Q: What surface does this nanobody cover on its target, a response regulator transcription factor from Carboxylicivirga? Here are the sequences, each numbered straight along its chain, with no antibody numbering scheme.

Target: MNAATIFKVIIVDDCVAFGQSLQFLLSHMPQYEVLAILSDGKDVIEYPHLAQADLIIMDMSMPIINGVDAGKQINYILPDIKLVAVTQNNDMVCLRELVEAGFRGYVLKHSIVEDLANVLNAVLKNELAFPKELVLRNIL

Starting nanobody: QVQLVESGGGLVQAGGSLRLSCAASGSISDADIVGWYRQAPGKQRELVAAILVLDLLMYADSVKGRFTLSRDNAKNTVYLQMNSLKPEDTAVYYCNVRGGGNYWGQGTQVTVSS

This is the structural model for those sequences.
Amino acid sequence: MNAATIFKVIIVDDCVAFGQSLQFLLSHMPQYEVLAILSDGKDVIEYPHLAQADLIIMDMSMPIINGVDAGKQINYILPDIKLVAVTQNNDMVCLRELVEAGFRGYVLKHSIVEDLANVLNAVLKNELAFPKELVLRNIL
Amino acid sequence: QVQLVESGGGLVQAGGSLRLSCAASGSISDADIVGWYRQAPGKQRELVAAILVLDLLMYADSVKGRFTLSRDNAKNTVYLQMNSLKPEDTAVYYCNVRGGGNYWGQGTQVTVSS
């Protein structure tokens, strides 16, 4: 039996204050537990407990290894982990690259309070959770 | 180090309004999280509302649409506007500031009579 009524989450963001705000938000959602807050794609790839994670919420713009490249590496070694991208604006997002890297969902930072719970729920049901405008723009 | 002083609590009839203020002894513009919690007798302290990084606003479901959280960084003050108050809003309300430390005020009593 899967006891995953508590889903384990890793946060990856080089902005410490945003990572702490995201942990705070998740701490008020009883189905989630934050395993770690990491600051770069290299740190998440090297994280000793990476295989314990159900979800990774990952910033796309990081200085050493960006989120797309980190996602590709994690998806190759641990494809069962659900990857969710986060970024400050839509103009920097290529949906095809995110999907090819293994990301299942996407949230804008300024909408994260309103959208995160729905995106995580959808991704855990093996659905793609991307904004409709990004799907239409990148598919067509 | 930041010291927090709440004010604006009191007794009000159901349907009424109160505005809570939390004056900080220093700047709160660098705080990661500022907000309000409440604790009713015999219950655990619960989040009411918070301002996160990027000025993102978070509200407990029980207060959405009725309470409005704001801050004035020039005055180092956090406000909680409470409208359409219900008897279940009766509690001690605590201001909380996080960032460089975790600071709490002394609390202010809000009592909503039916």

A: It covers a helical face running from the target's Ala17 to His28, plus a neighbouring stretch from Lys109 to Val113, mostly using CDR2. Every structure and outcome here is a prediction, and none rests on a binding measurement.

Q: Is there any binding penalty from isoleucine in place of the binder's Leu52, in CDR2?

A: Yes, a large predicted penalty. Leu52 rests against the target's Ser21 and Phe24, while the candidate finds no reliable binding position. Isoleucine is the same size but branches nearer the backbone, so shape probably matters here.

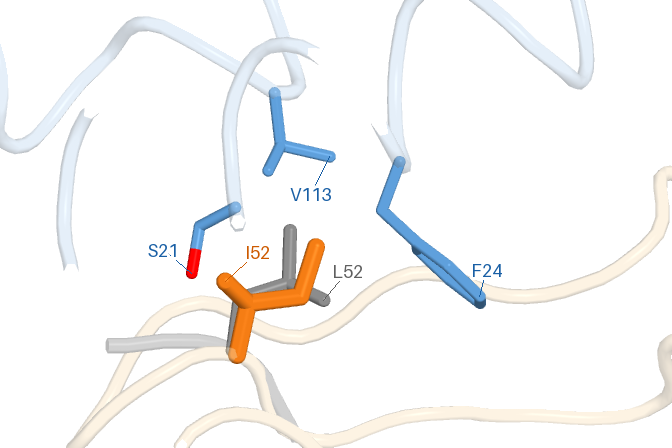
Isoleucine (orange) in place of Leu52 (gray), overlaid on the earlier pose, near target Ser21 and Phe24 (blue). Throughout, dashed lines are the polar contacts of just the one model drawn; a bond that most other predictions lack is treated as absent in the text.

Q: Is binding preserved, improved or reduced with leucine in place of Val34 and isoleucine in place of Met58?

A: Sharply reduced, in the prediction. Val34 in CDR1 has no consistent target contact, whereas Met58 in CDR2 spans the target's Phe24, Leu25 and His28. No convincing complex forms. Isoleucine may lack methionine's flexible reach, but either swap could be responsible.

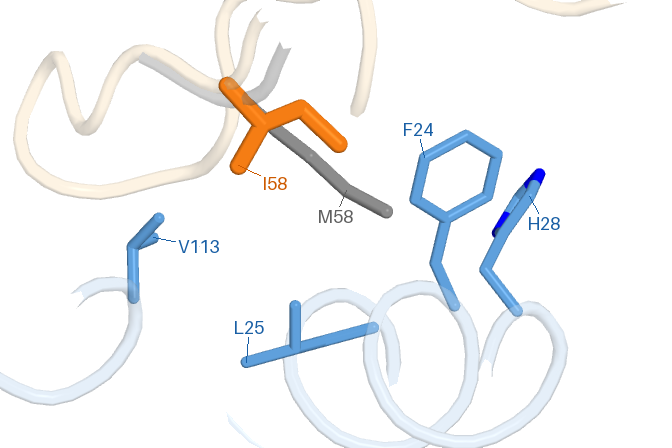
Isoleucine in place of Met58, near target Phe24, Leu25 and His28.

Q: How does phenylalanine in place of Leu54, in CDR2, alter recognition of the target?

A: Predicted recognition improves, and this candidate becomes the current lead. Both side chains touch the target's Phe18 and Lys109, so no new partner explains the gain. The broader ring may fit better against Phe18 and the hydrocarbon part of the lysine.

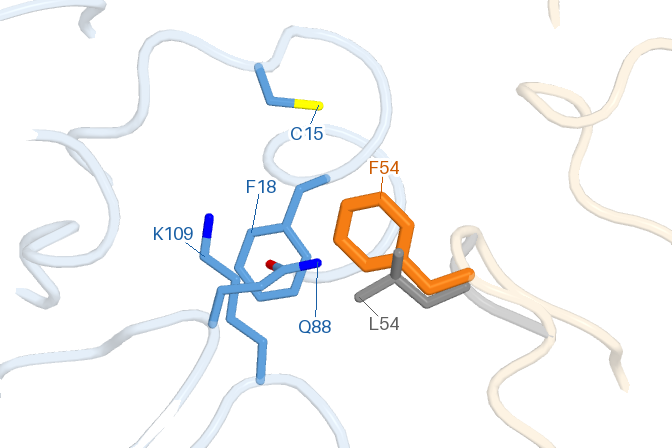
Phenylalanine in place of Leu54, near target Phe18, Gln88 and Lys109.

Q: Would valine in place of Leu52, with tryptophan in place of Arg98 in CDR3, compromise the hold on the target?

A: Yes, severely, by the prediction. Both original residues lean on the target's Phe24, and the candidate has no dependable pose. Valine might leave a gap or tryptophan might crowd the ring; their effects cannot be separated.

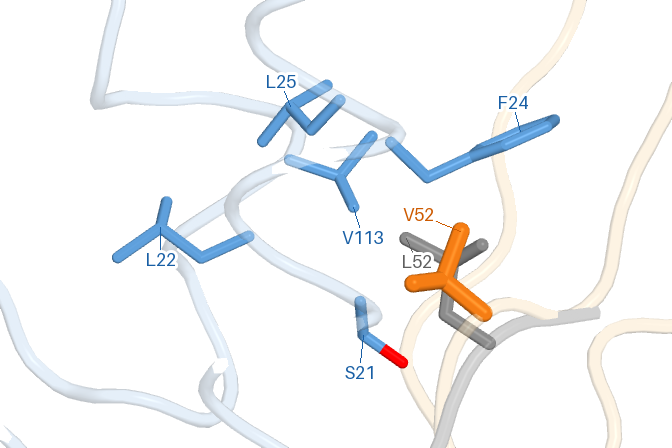
Valine in place of Leu52, overlaid on the earlier pose, near target Ser21, Phe24 and Leu25.

Q: Would the binder bind better or worse with histidine in place of Ala50, in CDR2?

A: Much worse, as modelled. Alanine's methyl group sits against the target's Phe24, and with histidine the binder has no clear placement. There is probably too little room for a polar ring.

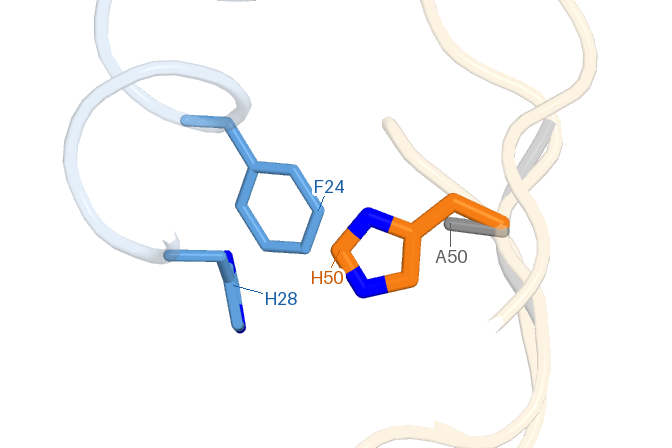
Histidine in place of Ala50, overlaid on the earlier pose, near target Phe24 and His28.

Q: Does a candidate with leucine in place of Ile33, in CDR1, outperform the current lead?

A: No, it is predicted to underperform badly. Ile33 touches the target's Phe24, while the leucine version yields no trustworthy complex. Moving the branch point may disturb the fit or the shape of CDR1.

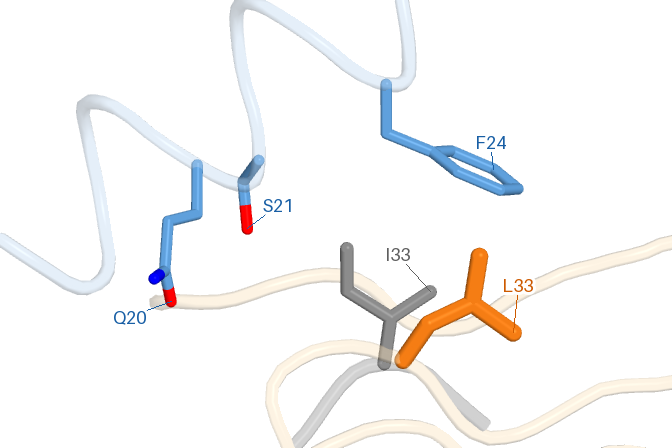
Leucine in place of Ile33, overlaid on the earlier pose, near target Gln20, Ser21 and Phe24.

Q: Any penalty from asparagine in place of Asp32, in CDR1, with glutamine in place of Leu56, in CDR2?

A: None; it is a predicted bonus, and both swaps join Phe54 in the current lead. Asp32 has no stable contact in the previous lead, but Asn32 touches the target's Ala17 and hydrogen-bonds to Gln20. Gln56 keeps leucine's contacts with the target's His110 and Val113, adds Ser111, and hydrogen-bonds to the backbone of Lys109, Ser111, Ile112 and Val113.

An amide can donate and accept hydrogen bonds, which plausibly suits that exposed backbone, though the credit belongs to the pair. Meanwhile, the binder's Val53 loses touch with Ala17, and Phe54 now lies against the target's Gln88, Lys109 and His110.

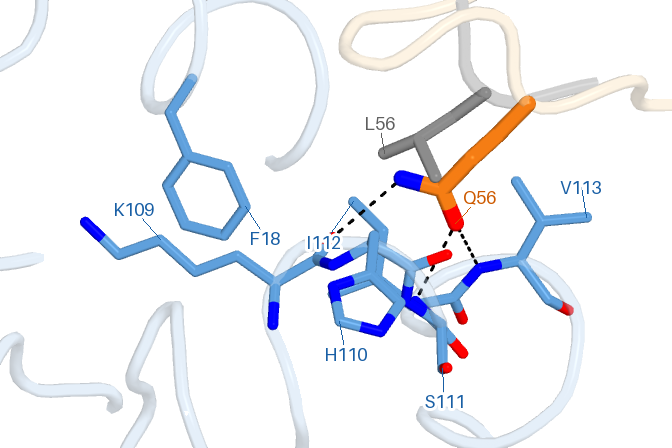
Glutamine in place of Leu56, near target Lys109, His110, Ser111, Ile112 and Val113.

Q: Is binding preserved, improved or reduced with proline in place of Phe54?

A: Predicted binding is greatly reduced. The ring that meets the target's Gln88, Lys109 and His110 is gone, and no credible pose remains. Proline offers less surface and constrains the backbone, possibly distorting CDR2.

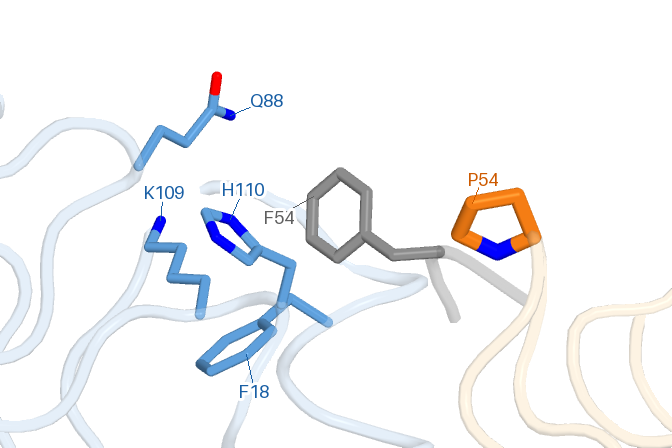
Proline in place of Phe54, overlaid on the earlier pose, near target Gln88, Lys109 and His110.

Q: How does leucine in place of Arg98 alter recognition?

A: Predicted recognition is essentially unchanged, so the current lead keeps arginine. Arg98 lies against the target's Phe24, whereas leucine only grazes Phe24 and Gln20. The binder's Asn32 also loses its Ala17 contact and its hydrogen bond to Gln20. This suggests that neither those interactions nor arginine's charge is essential.

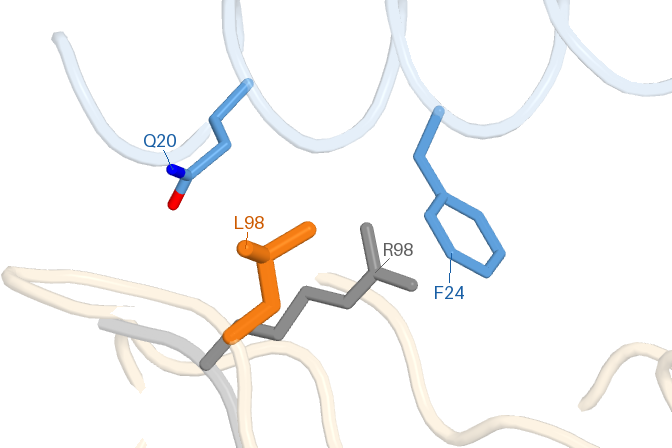
Leucine in place of Arg98, near target Gln20 and Phe24.

Q: Would tyrosine in place of both Asn32 and Leu52 compromise the hold?

A: Yes, the modelled hold weakens greatly. Asn32 meets the target's Ala17 and Gln20, and Leu52 meets Ser21 and Phe24, but the candidate cannot be placed with confidence. Crowding at position 52 is plausible, although either ring could contribute.

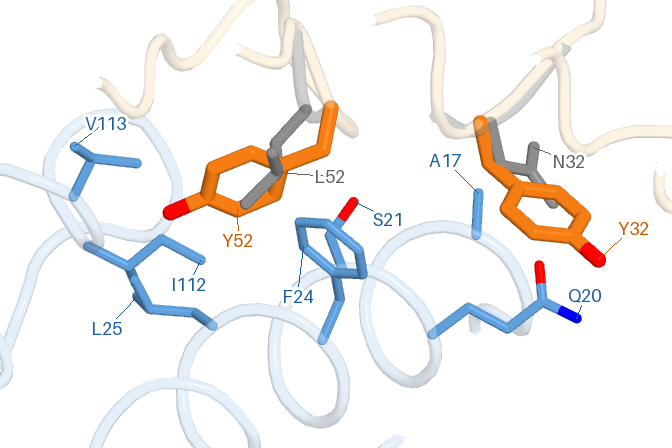
Tyrosines in place of Asn32 and Leu52, overlaid on the earlier pose, near target Ala17, Gln20, Ser21 and Phe24.

Q: Would binding be better or worse with leucine back in place of both Phe54 and Gln56?

A: Far worse, according to the prediction. Leu54 touches only the target's Phe18, giving up Gln88, Lys109 and His110. Leu56 still meets His110 and Val113, but its side chain cannot form the backbone hydrogen bonds. The binder's Val53 regains Ala17. Asn32 is still present, so it apparently cannot sustain the gains alone.

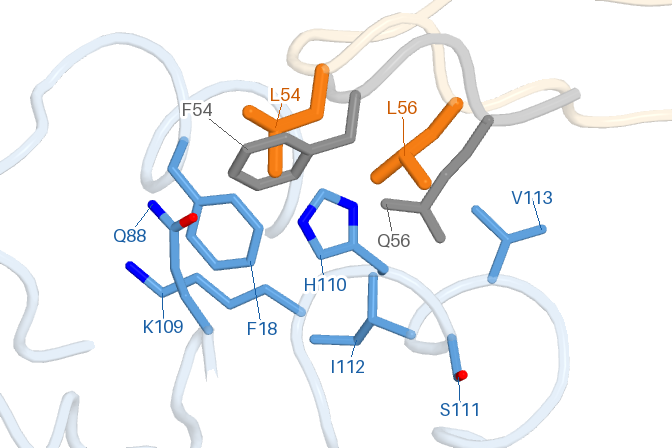
Leucines in place of Phe54 and Gln56, near target Phe18, Gln88 and the stretch from Lys109 to Val113.

Q: Does serine in place of Leu52 let the binder outperform the current lead?

A: No, its computed binding falls far short, without a settled pose. Small, polar serine probably cannot fill leucine's space against the target's Ser21 and Phe24. Together with the isoleucine result, this suggests a need for a particular nonpolar shape.

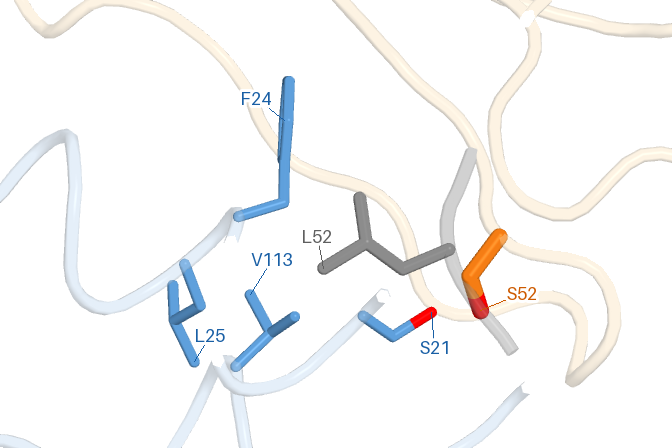
Serine in place of Leu52, overlaid on the earlier pose, near target Ser21 and Phe24.

Q: Any penalty from glutamate in place of Phe54?

A: Yes, a heavy predicted one. Glutamate might seem a natural partner for the target's Lys109, yet no reliable complex emerges. The site by Gln88, Lys109 and His110 appears to reward a broad nonpolar surface more than an opposite charge.

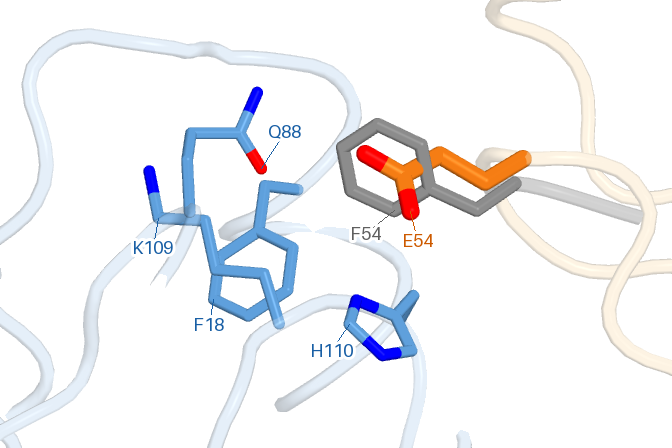
Glutamate in place of Phe54, overlaid on the earlier pose, near target Gln88, Lys109 and His110.

Q: Is binding preserved, improved or reduced with leucine in place of Ile33, now that Asn32 and Gln56 are present?

A: Again greatly reduced, as modelled. Isoleucine's contact with the target's Phe24 gives way to an uncertain pose, so the gains elsewhere do not appear to compensate.

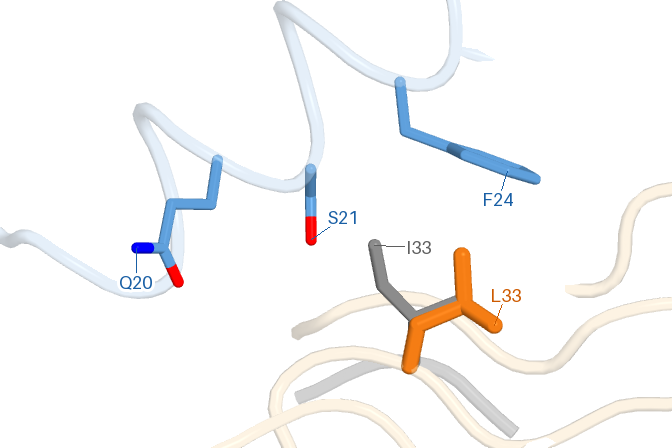
Leucine in place of Ile33, near target Gln20, Ser21 and Phe24.

Q: How does recognition change when leucine in place of Ile33 comes with lysine in place of Leu57, in CDR2?

A: Predicted recognition worsens greatly against the current lead. This time there is a pose: Leu33 touches the target's Phe24, and Lys57 skims Val113 just as leucine does. The binder's Val53 even gains Ala17, and Phe54 gains Phe18. These contacts do not explain the drop, though it matches the other Leu33 candidates.

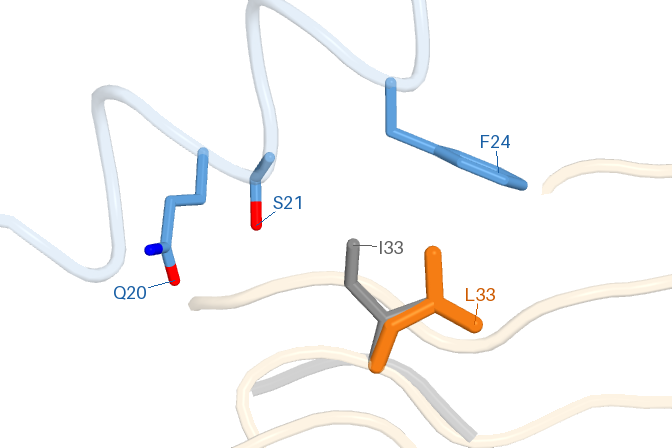
Leucine in place of Ile33, shown with target Gln20, Ser21 and Phe24.

Q: Would valine in place of Ile33, with tryptophan in place of Leu52, compromise the hold?

A: Yes, a large loss is predicted. Both original residues touch the target's Phe24, with Leu52 also meeting Ser21, and the candidate has no convincing placement. Valine may be too short or tryptophan too bulky, but neither is isolated here.

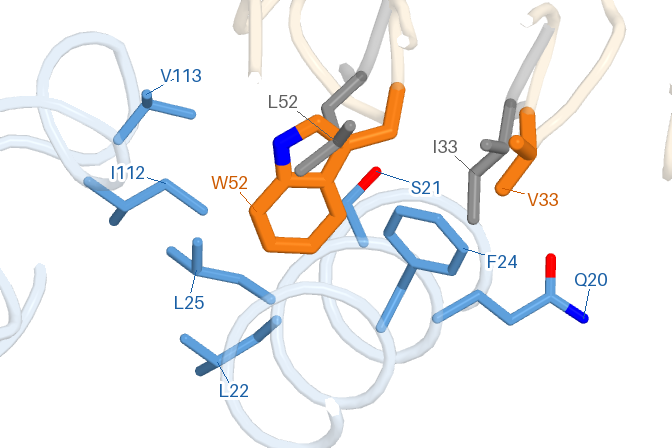
Valine in place of Ile33 and tryptophan in place of Leu52, overlaid on the earlier pose, near target Ser21 and Phe24.

Q: Which design comes out best overall?

A: The one carrying Asn32, Phe54 and Gln56. It is predicted to bind far better than the starting nanobody, with moderate confidence in the interface.

Final nanobody: QVQLVESGGGLVQAGGSLRLSCAASGSISDANIVGWYRQAPGKQRELVAAILVFDQLMYADSVKGRFTLSRDNAKNTVYLQMNSLKPEDTAVYYCNVRGGGNYWGQGTQVTVSS

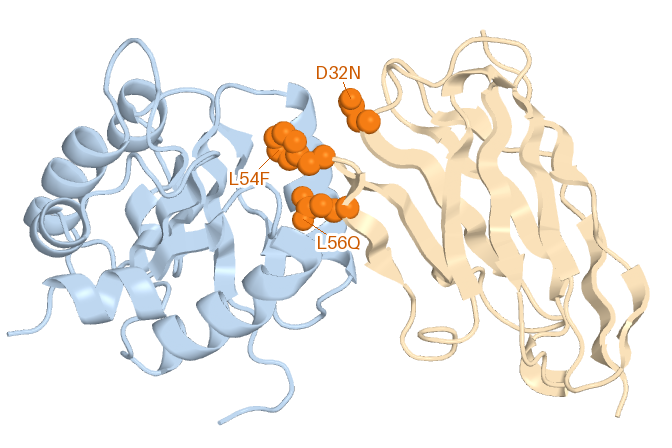
The whole final complex, with the target pale blue, the binder pale orange and the changed side chains as orange spheres.

Q: What does this target want from a binder?

A: The predictions favor a closely fitted, largely nonpolar cradle around the target's Phe24, made by the binder's Ile33, Leu47, Ala50, Leu52, Met58 and Arg98. Val53 adds a backbone hydrogen bond to the target's Ser21. Single swaps support isoleucine at 33, a small residue at 50 and leucine at 52, while position 98 tolerates leucine.

Towards the target's Lys109 to Val113, they favor an aromatic ring at binder position 54 and a glutamine at 56 that reaches the target's backbone. That glutamine comes paired with Asn32, whose own contacts look less important. They argue against reshaping the side chains at 33 and 52, even conservatively, putting a bulky residue at 50, or placing proline or a negative charge at 54.